# Minibinder design against a Bacteroidales four helix bundle protein

The target is a four helix bundle protein from Bacteroidales.

Target sequence: MSTITNFEDLDIWKEARELCKDVRDLIYKNDQFSKDFALRDQLNRSVGSVMDNIAEGFGRGGNKEFMNFLSYSMGSCFEAKSQIYRAFDFQYITPTEKDSMIKKIEILSFKIVAFMKYLRSSNIRGPKYKTHNPDK

Starting binder: MEEELRALLEELRKATVEEVISVIKKILSFIETAGLSENEQMFAFYRMINALGENKDRAAIKKGFAFLRDQ

Predicted structure:
């Protein structure tokens, strides 16, 4: 795919989507984790917010709005990372599972920051990205 | 020109922590000078950050993304 026309085309959104799936699988493979409703629900909300803020920022159609929503996704990445450490400390996940999830969250956050910087330094975006949600 | 970008991206996937910034600069220079459309430039940038994230050297990953953040 050589162009970006929809938020589904964004690799950062695709990765956030996979992160959401991974978090759900991680929670429900451990009975104690799945029954810690407070931490479980916090983690689901954090990773869901990463995914949803990317989509919402893209849909608003302006570079400044997109950068603002990407910054919200960044905040949610840090929340999710913190919550993974708590899941580890509560012994819900193994050291390998913790390291794998932390690596995924960190790489995603790095890509979001790099893309935000690219957007700030560039006015050369494709028209569909800058102007509006093409389906609306 | 796609072959040149592909080779640079593979170089980035294999870059050491000492090499990673030099390779990123080569790719950024390619993106700016290869006559790509605006959409092609954005897509090439996406391919670069994906290739960086695929590197096996965690220190190289962190250093490369810190460089991109600080631009």
């Amino acid at each position: 795919m050589s162009t970006i026309t929809n938020f589904e085309d964004l690799d950062i959104w695709k990765e956030a989507r996979e992160l959401c799936k991974d978090v759900r699988d991680l929670i429900y493979k451990n009975d104690q984790f799945s029954k810690d409703f407070a931490l479980r629900d916090q983690l689901n909300r954090s990773v869901g917010s990463v995914m949803d803020n990317i989509a919402e920022g893209f849909g608003r159609g302006g570079n400044k709005e997109f950068m603002n929503f990407l910054s919200y996704s960044m905040g949610s990445c840090f929340e999710a990372k913190s919550q993974i450490y708590r899941a580890f400390d509560f012994q819900y996940i193994t050291p390998t599972e913790k390291d794998s999830m932390i690596k995924k969250i960190e790489i995603l956050s790095f890509k979001i920051v790099a893309f935000m910087k690219y957007l700030r330094s560039s006015n050369i975006r494709g028209p569909k990205y800058k102007t509006h949600n093409p389906d609306k | 020109m796609e072959e040149e970008l592909r080779a640079l991206l593979e170089e980035l996937r294999k870059a050491t922590v000492e090499e990673v910034i030099s390779v990123i600069k080569k790719i950024l220079s390619f993106i700016e000078t290869a006559g790509l459309s605006e959409n092609e430039q954005m897509f090439a940038f996406y391919r670069m950050i994906n290739a960086l994230g695929e590197n096996k050297d965690r220190a190289a990953i962190k250093k490369g993304f810190a460089f991109l953040r600080d631009q």

Every structure here, and every gain, loss or tie, was computed rather than measured.

## Opposite target Tyr118 and Ile107

Trial 1 made the edit Met42Glu in the binder's third helix, and it was expected to reduce affinity. Methionine had rested against the target's Phe115 and Tyr118, whereas the variant could not be placed reliably. A carboxylate probably paid too much to give up its water beside those aromatic rings.

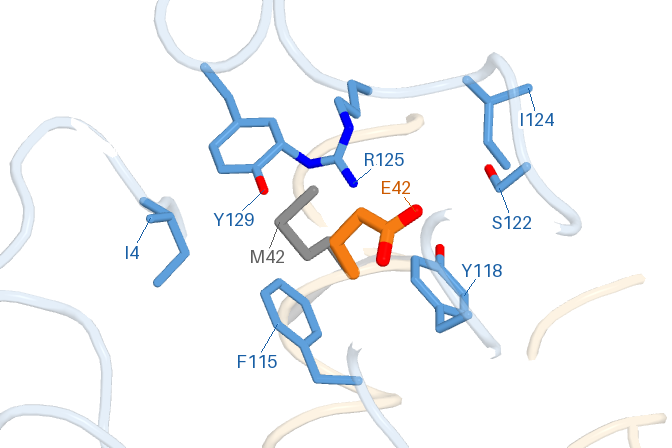
Met42Glu laid onto the parent's pose near target Phe115 and Tyr118, with the old side chain gray, the new one orange and target residues blue. Dashes in these pictures mark polar contacts in a single prediction; the description keeps to bonds found in a majority of the models.

Trial 2, Arg58Tyr in the fourth helix, made the modelled interaction much stronger. Arginine had touched target Lys103 and formed a salt bridge with Glu106. Tyrosine kept the Lys103 contact, hydrogen-bonded to Glu106 and also reached Ile107, although binder Leu68 lost touch with target Ala114. The ring seemed to add nonpolar surface while its hydroxyl still served the acid. This design became the parent.

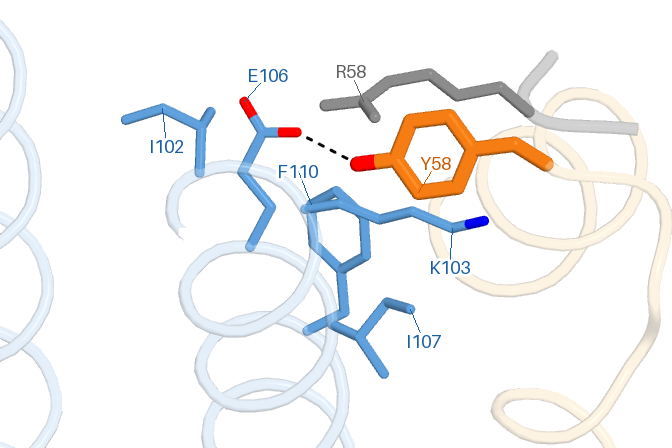
Arg58Tyr beside target Lys103, Glu106 and Ile107.

In trial 3, Met42Val left predicted affinity about the same, and the parent stayed. Valine still met the target's Phe115 and Tyr118, though without the backbone hydrogen bond that Met42 made to Tyr118 in this parent. Taken with the glutamate result, this suggested that nonpolar character mattered more here than length.

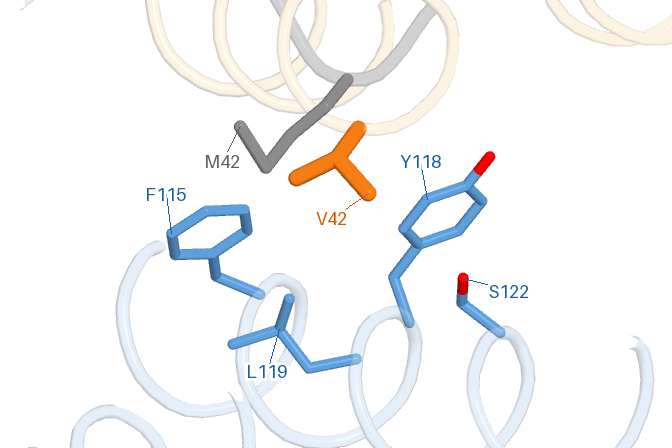
Met42Val beside target Phe115 and Tyr118.

With Ile61Pro, trial 4 was expected to give a far weaker binder. Proline touched target Ile107 just as isoleucine had, but neighbouring binder Lys62 lost its contact with target Phe110. Proline lacks the amide hydrogen that helical bonding requires, so it may have distorted the fourth helix.

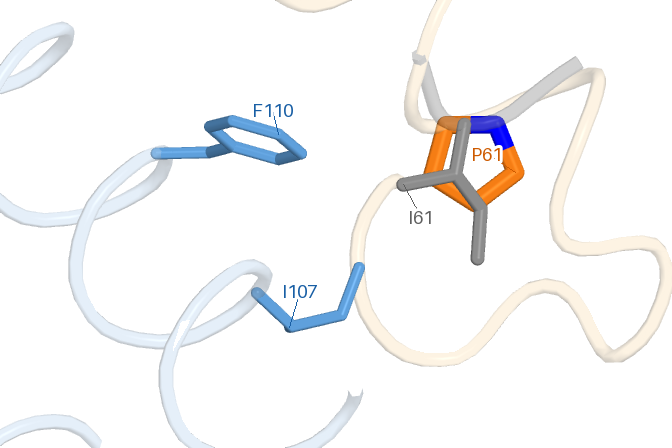
Ile61Pro near target Ile107 and Phe110.

Trial 5 tested Tyr58Leu, which underperformed badly in silico. Tyrosine had engaged the target's Lys103, Glu106 and Ile107; with leucine, no dependable complex emerged. Nonpolar bulk alone was apparently insufficient, since leucine offered neither a flat ring nor the polar group that both arginine and tyrosine had presented to Glu106.

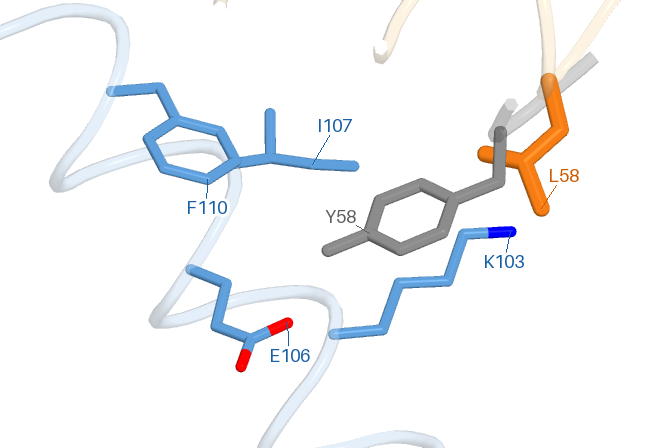
Tyr58Leu near target Lys103, Glu106 and Ile107.

## Around the rim of the interface

Trial 6, Arg47Glu in the third helix, brought no real change in the modelled interaction and was not kept. Arginine had only grazed the target's Met1, and glutamate found no lasting partner. In this parent, the position seemed peripheral enough to tolerate a reversal of charge.

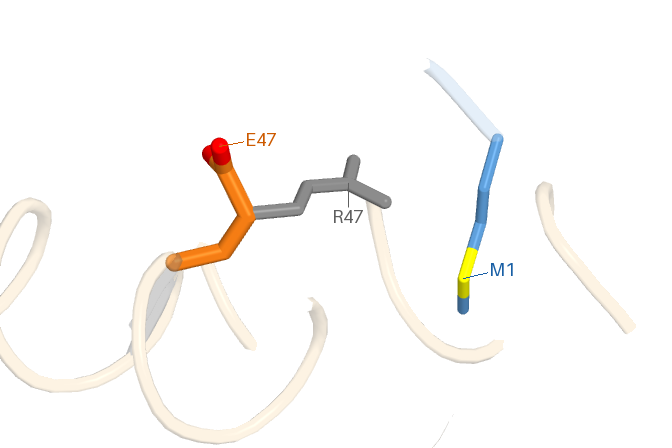
Arg47Glu near target Met1.

Trial 7 combined Met42Tyr, Leu68Lys and Arg69Gln, a set expected to reduce affinity sharply. Met42 had sat against target Phe115 and Tyr118, while Leu68 and Arg69, late in the fourth helix, had only brushed Lys117. The variant's placement was uncertain. Tyrosine might have crowded the aromatic patch, or lysine might have been repelled by Lys117, but no edit could be blamed individually.

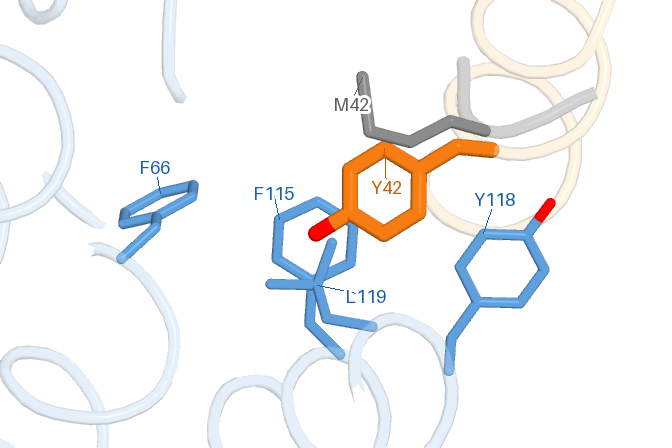
Met42Tyr laid onto the parent's pose near target Phe66, Phe115 and Tyr118.

In trial 8, Leu68Gly made the modelled interaction far weaker, leaving no trustworthy binding geometry. Leucine's marginal contact with target Lys117 did not explain so large a loss. Glycine may have loosened the helix or removed support within the binder itself.

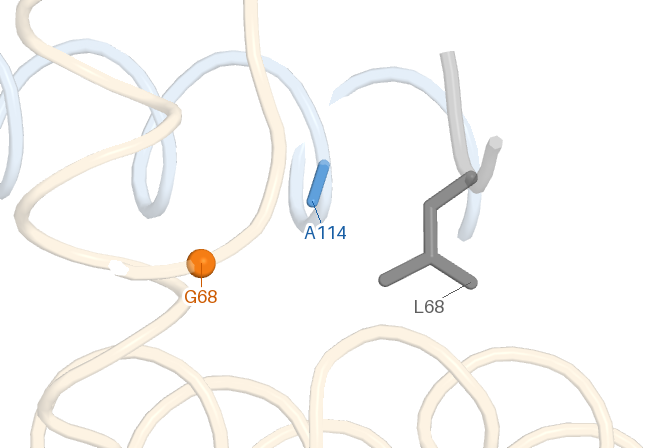
Leu68Gly laid onto the parent's pose near target Ala114.

Trial 9 brought Gln41Phe, Asn50Asp and Gly53His into the third helix, and the result was expected to be a much weaker binder. Gln41 had skimmed target Tyr118, Gly53 had lain close to Ile107 and Lys111, and Asn50 had hydrogen-bonded to Asp11 and Lys111. No convincing complex formed in the model. An acid facing Asp11 and added bulk at the other sites were plausible causes, which this trial could not separate.

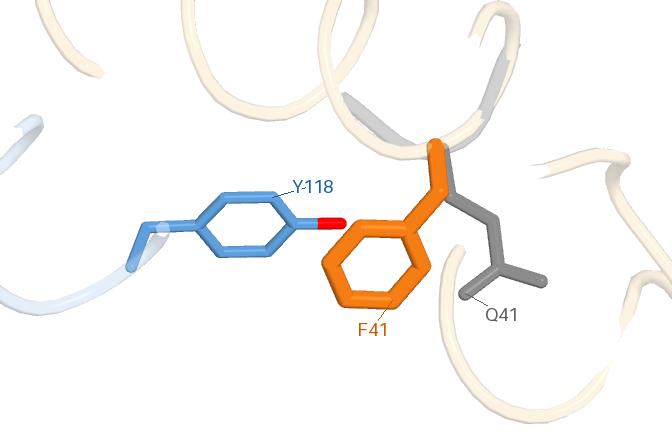
Gln41Phe laid onto the parent's pose near target Tyr118.

Trial 10, Arg69Glu, performed about as well as the parent in silico and was set aside. Arginine had scarcely reached target Lys117; glutamate leaned on Val113 and made a backbone hydrogen bond with Lys117. Extra contacts at this probably exposed edge brought no clear benefit.

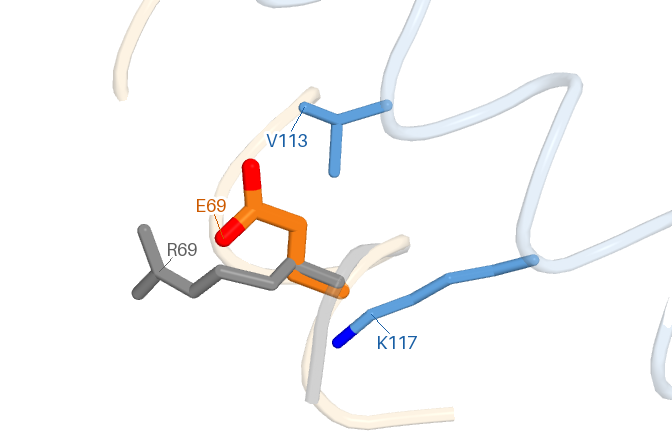
Arg69Glu beside target Val113 and Lys117.

## The Phe110–Tyr118 face and the target's N-terminal region

In trial 11, Phe65Val was expected to reduce affinity greatly. From the fourth helix, phenylalanine had covered the target's Phe110, Lys111 and Ala114, but the valine variant could not be positioned with confidence. A short, branched side chain probably could not span that surface.

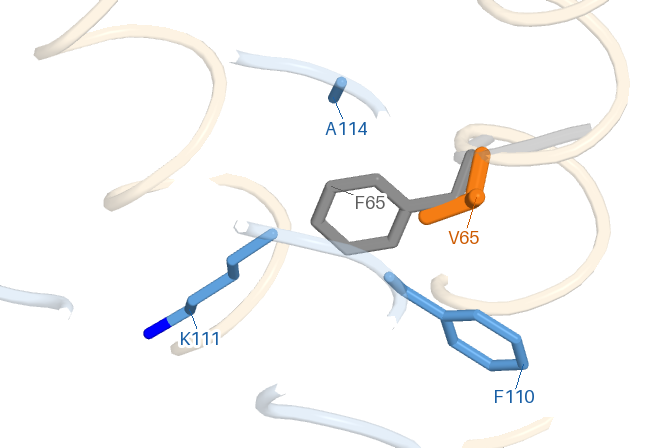
Phe65Val near target Phe110, Lys111 and Ala114.

Trial 12 introduced Tyr46Ile in the third helix, and the modelled interaction got stronger. Tyrosine had touched target Ile4, Leu10, Asp11 and Phe115 and hydrogen-bonded to the backbone of Asp11 and Ile12. Isoleucine retained only Phe115, so the local contacts did not explain the gain.

Elsewhere, binder Asn39 gained a hydrogen bond to the backbone of target Ile4, binder Phe43 exchanged target Met1 for Thr3, and Leu68 returned to target Ala114, while Asn50 lost its hydrogen bond to target Asp11. A smaller residue may have let the partners settle differently. This variant became the parent.

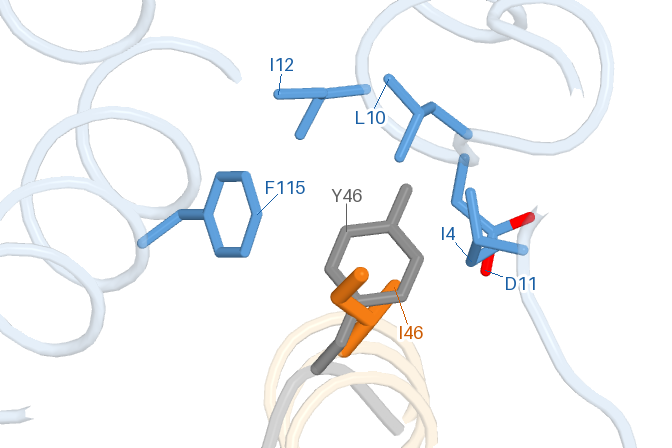
Tyr46Ile near target Ile4, Leu10, Asp11, Ile12 and Phe115.

Trial 13, Phe65Met, fell far behind this parent in silico. Methionine reached target Phe110 but gave up Lys111 and Ala114, and a new contact between binder Ile46 and target Asp11 did not compensate. Like valine, a flexible nonpolar chain seemed a poor substitute for the broad ring.

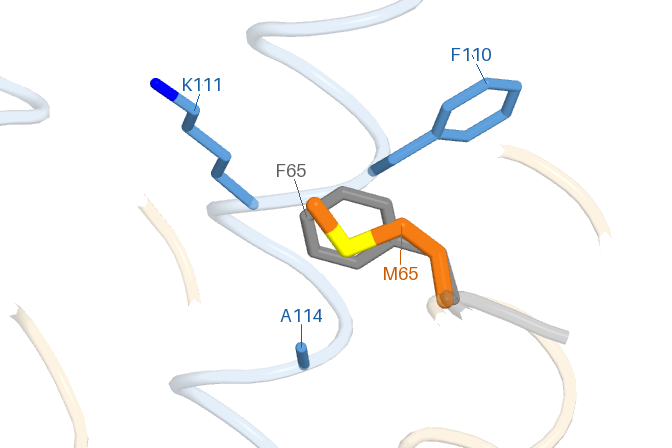
Phe65Met near target Phe110, Lys111 and Ala114.

Trial 14 joined Leu5Lys, Phe65Trp and Leu68Ala, and was expected to yield a far weaker binder. Leu5, in the first helix, had hardly touched target Met1; Phe65 had covered Phe110, Lys111 and Ala114; and Leu68 had also met Ala114. The variant had no reliable placement. Tryptophan may have been too large, but the loss of either leucine could also have mattered.

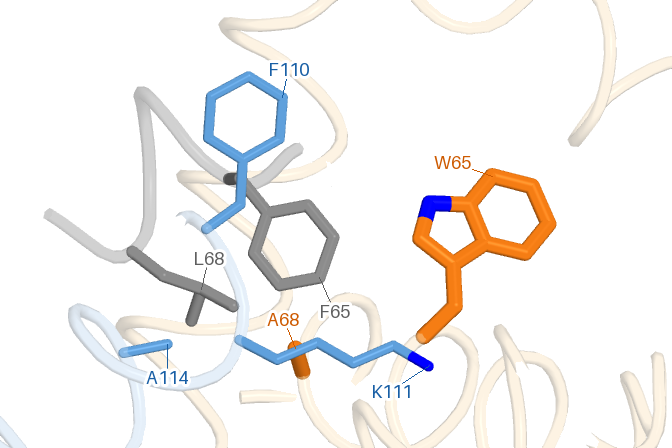
Phe65Trp and Leu68Ala laid onto the parent's pose near target Phe110, Lys111 and Ala114.

Trial 15 made Glu2Asp, Ile46Asp and Glu54Gln, which together were expected to enhance affinity. Position 2, in a loop, lost a faint contact with target Met1, and position 54, in the third helix, had no steady target partner before or after. Where isoleucine had met only target Phe115, Asp46 also touched Leu10 and Asp11 and hydrogen-bonded to the backbone of Asp11 and Ile12.

Binder Met42 gained target Phe58, and binder Phe43 moved from target Ser2, Thr3 and Ile4 to Asp9 and Leu10. A carboxylate suits backbone amides, which may have offset the like charge of nearby target Asp11, although no single edit could be credited. All three were carried forward.

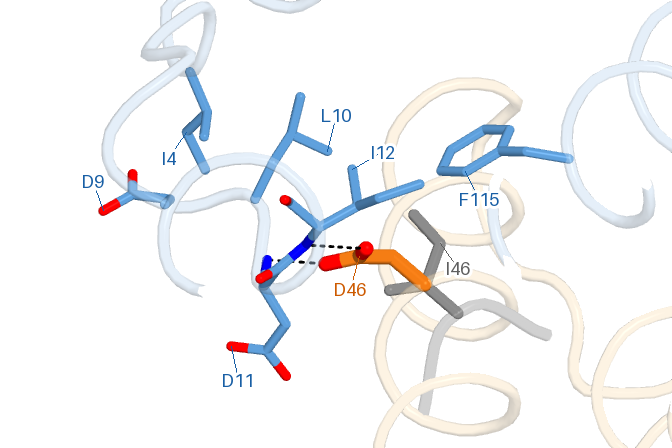
Ile46Asp beside target Leu10, Asp11, Ile12 and Phe115.

In trial 16, Phe45Leu in the third helix made the modelled interaction much weaker. Phenylalanine had lain against the target's Ala114 and Tyr118, whereas the leucine variant had no credible docked arrangement. The ring probably filled the space over the small alanine in a way leucine could not.

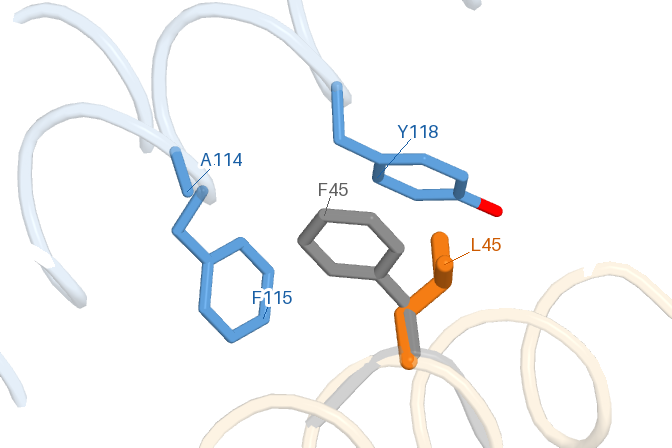
Phe45Leu laid onto the parent's pose near target Ala114, Phe115 and Tyr118.

## What the target wants from a binder

The best design came from trial 15, carrying Glu2Asp, Tyr46Asp, Glu54Gln and Arg58Tyr relative to the start. It had a confidently modelled interface and was expected to be a far stronger binder than the starting design.

Final binder: MDEELRALLEELRKATVEEVISVIKKILSFIETAGLSENEQMFAFDRMINALGQNKDYAAIKKGFAFLRDQ

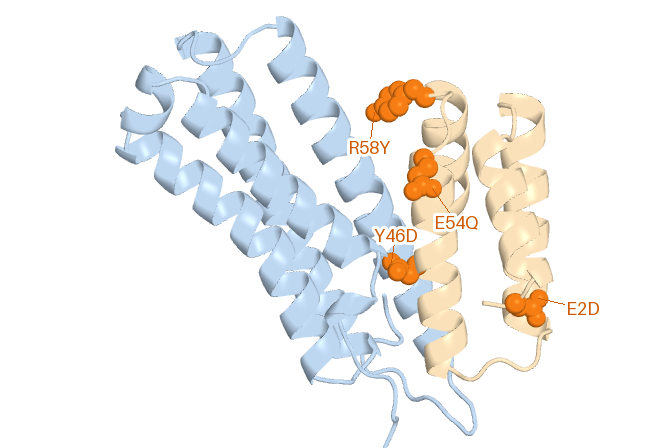
The whole final complex, with the target pale blue, the binder pale orange and side chains that differ from the start as orange spheres.

The predictions favored aromatic rings along the target's helical face: binder Phe45 against Ala114 and Tyr118, Phe65 across Phe110, Lys111 and Ala114, and Tyr58 against Lys103 and Ile107, with its hydrogen bond to Glu106. Binder position 42, facing Phe115 and Tyr118, suited a nonpolar side chain such as methionine or valine.

At binder position 46, the predictions preferred something smaller than tyrosine: isoleucine or, with two accompanying edits, an aspartate bonded to the target's backbone. Binder Asn50 and Arg47 both engaged target Asp11 in the final model, the latter through a salt bridge, so the earlier tolerance of glutamate at 47 may no longer hold. Position 69 had accepted either charge.

The predictions argued against glutamate at binder position 42, aliphatic replacements for the rings at 45, 58 and 65, and proline at 61 or glycine at 68 in the fourth helix.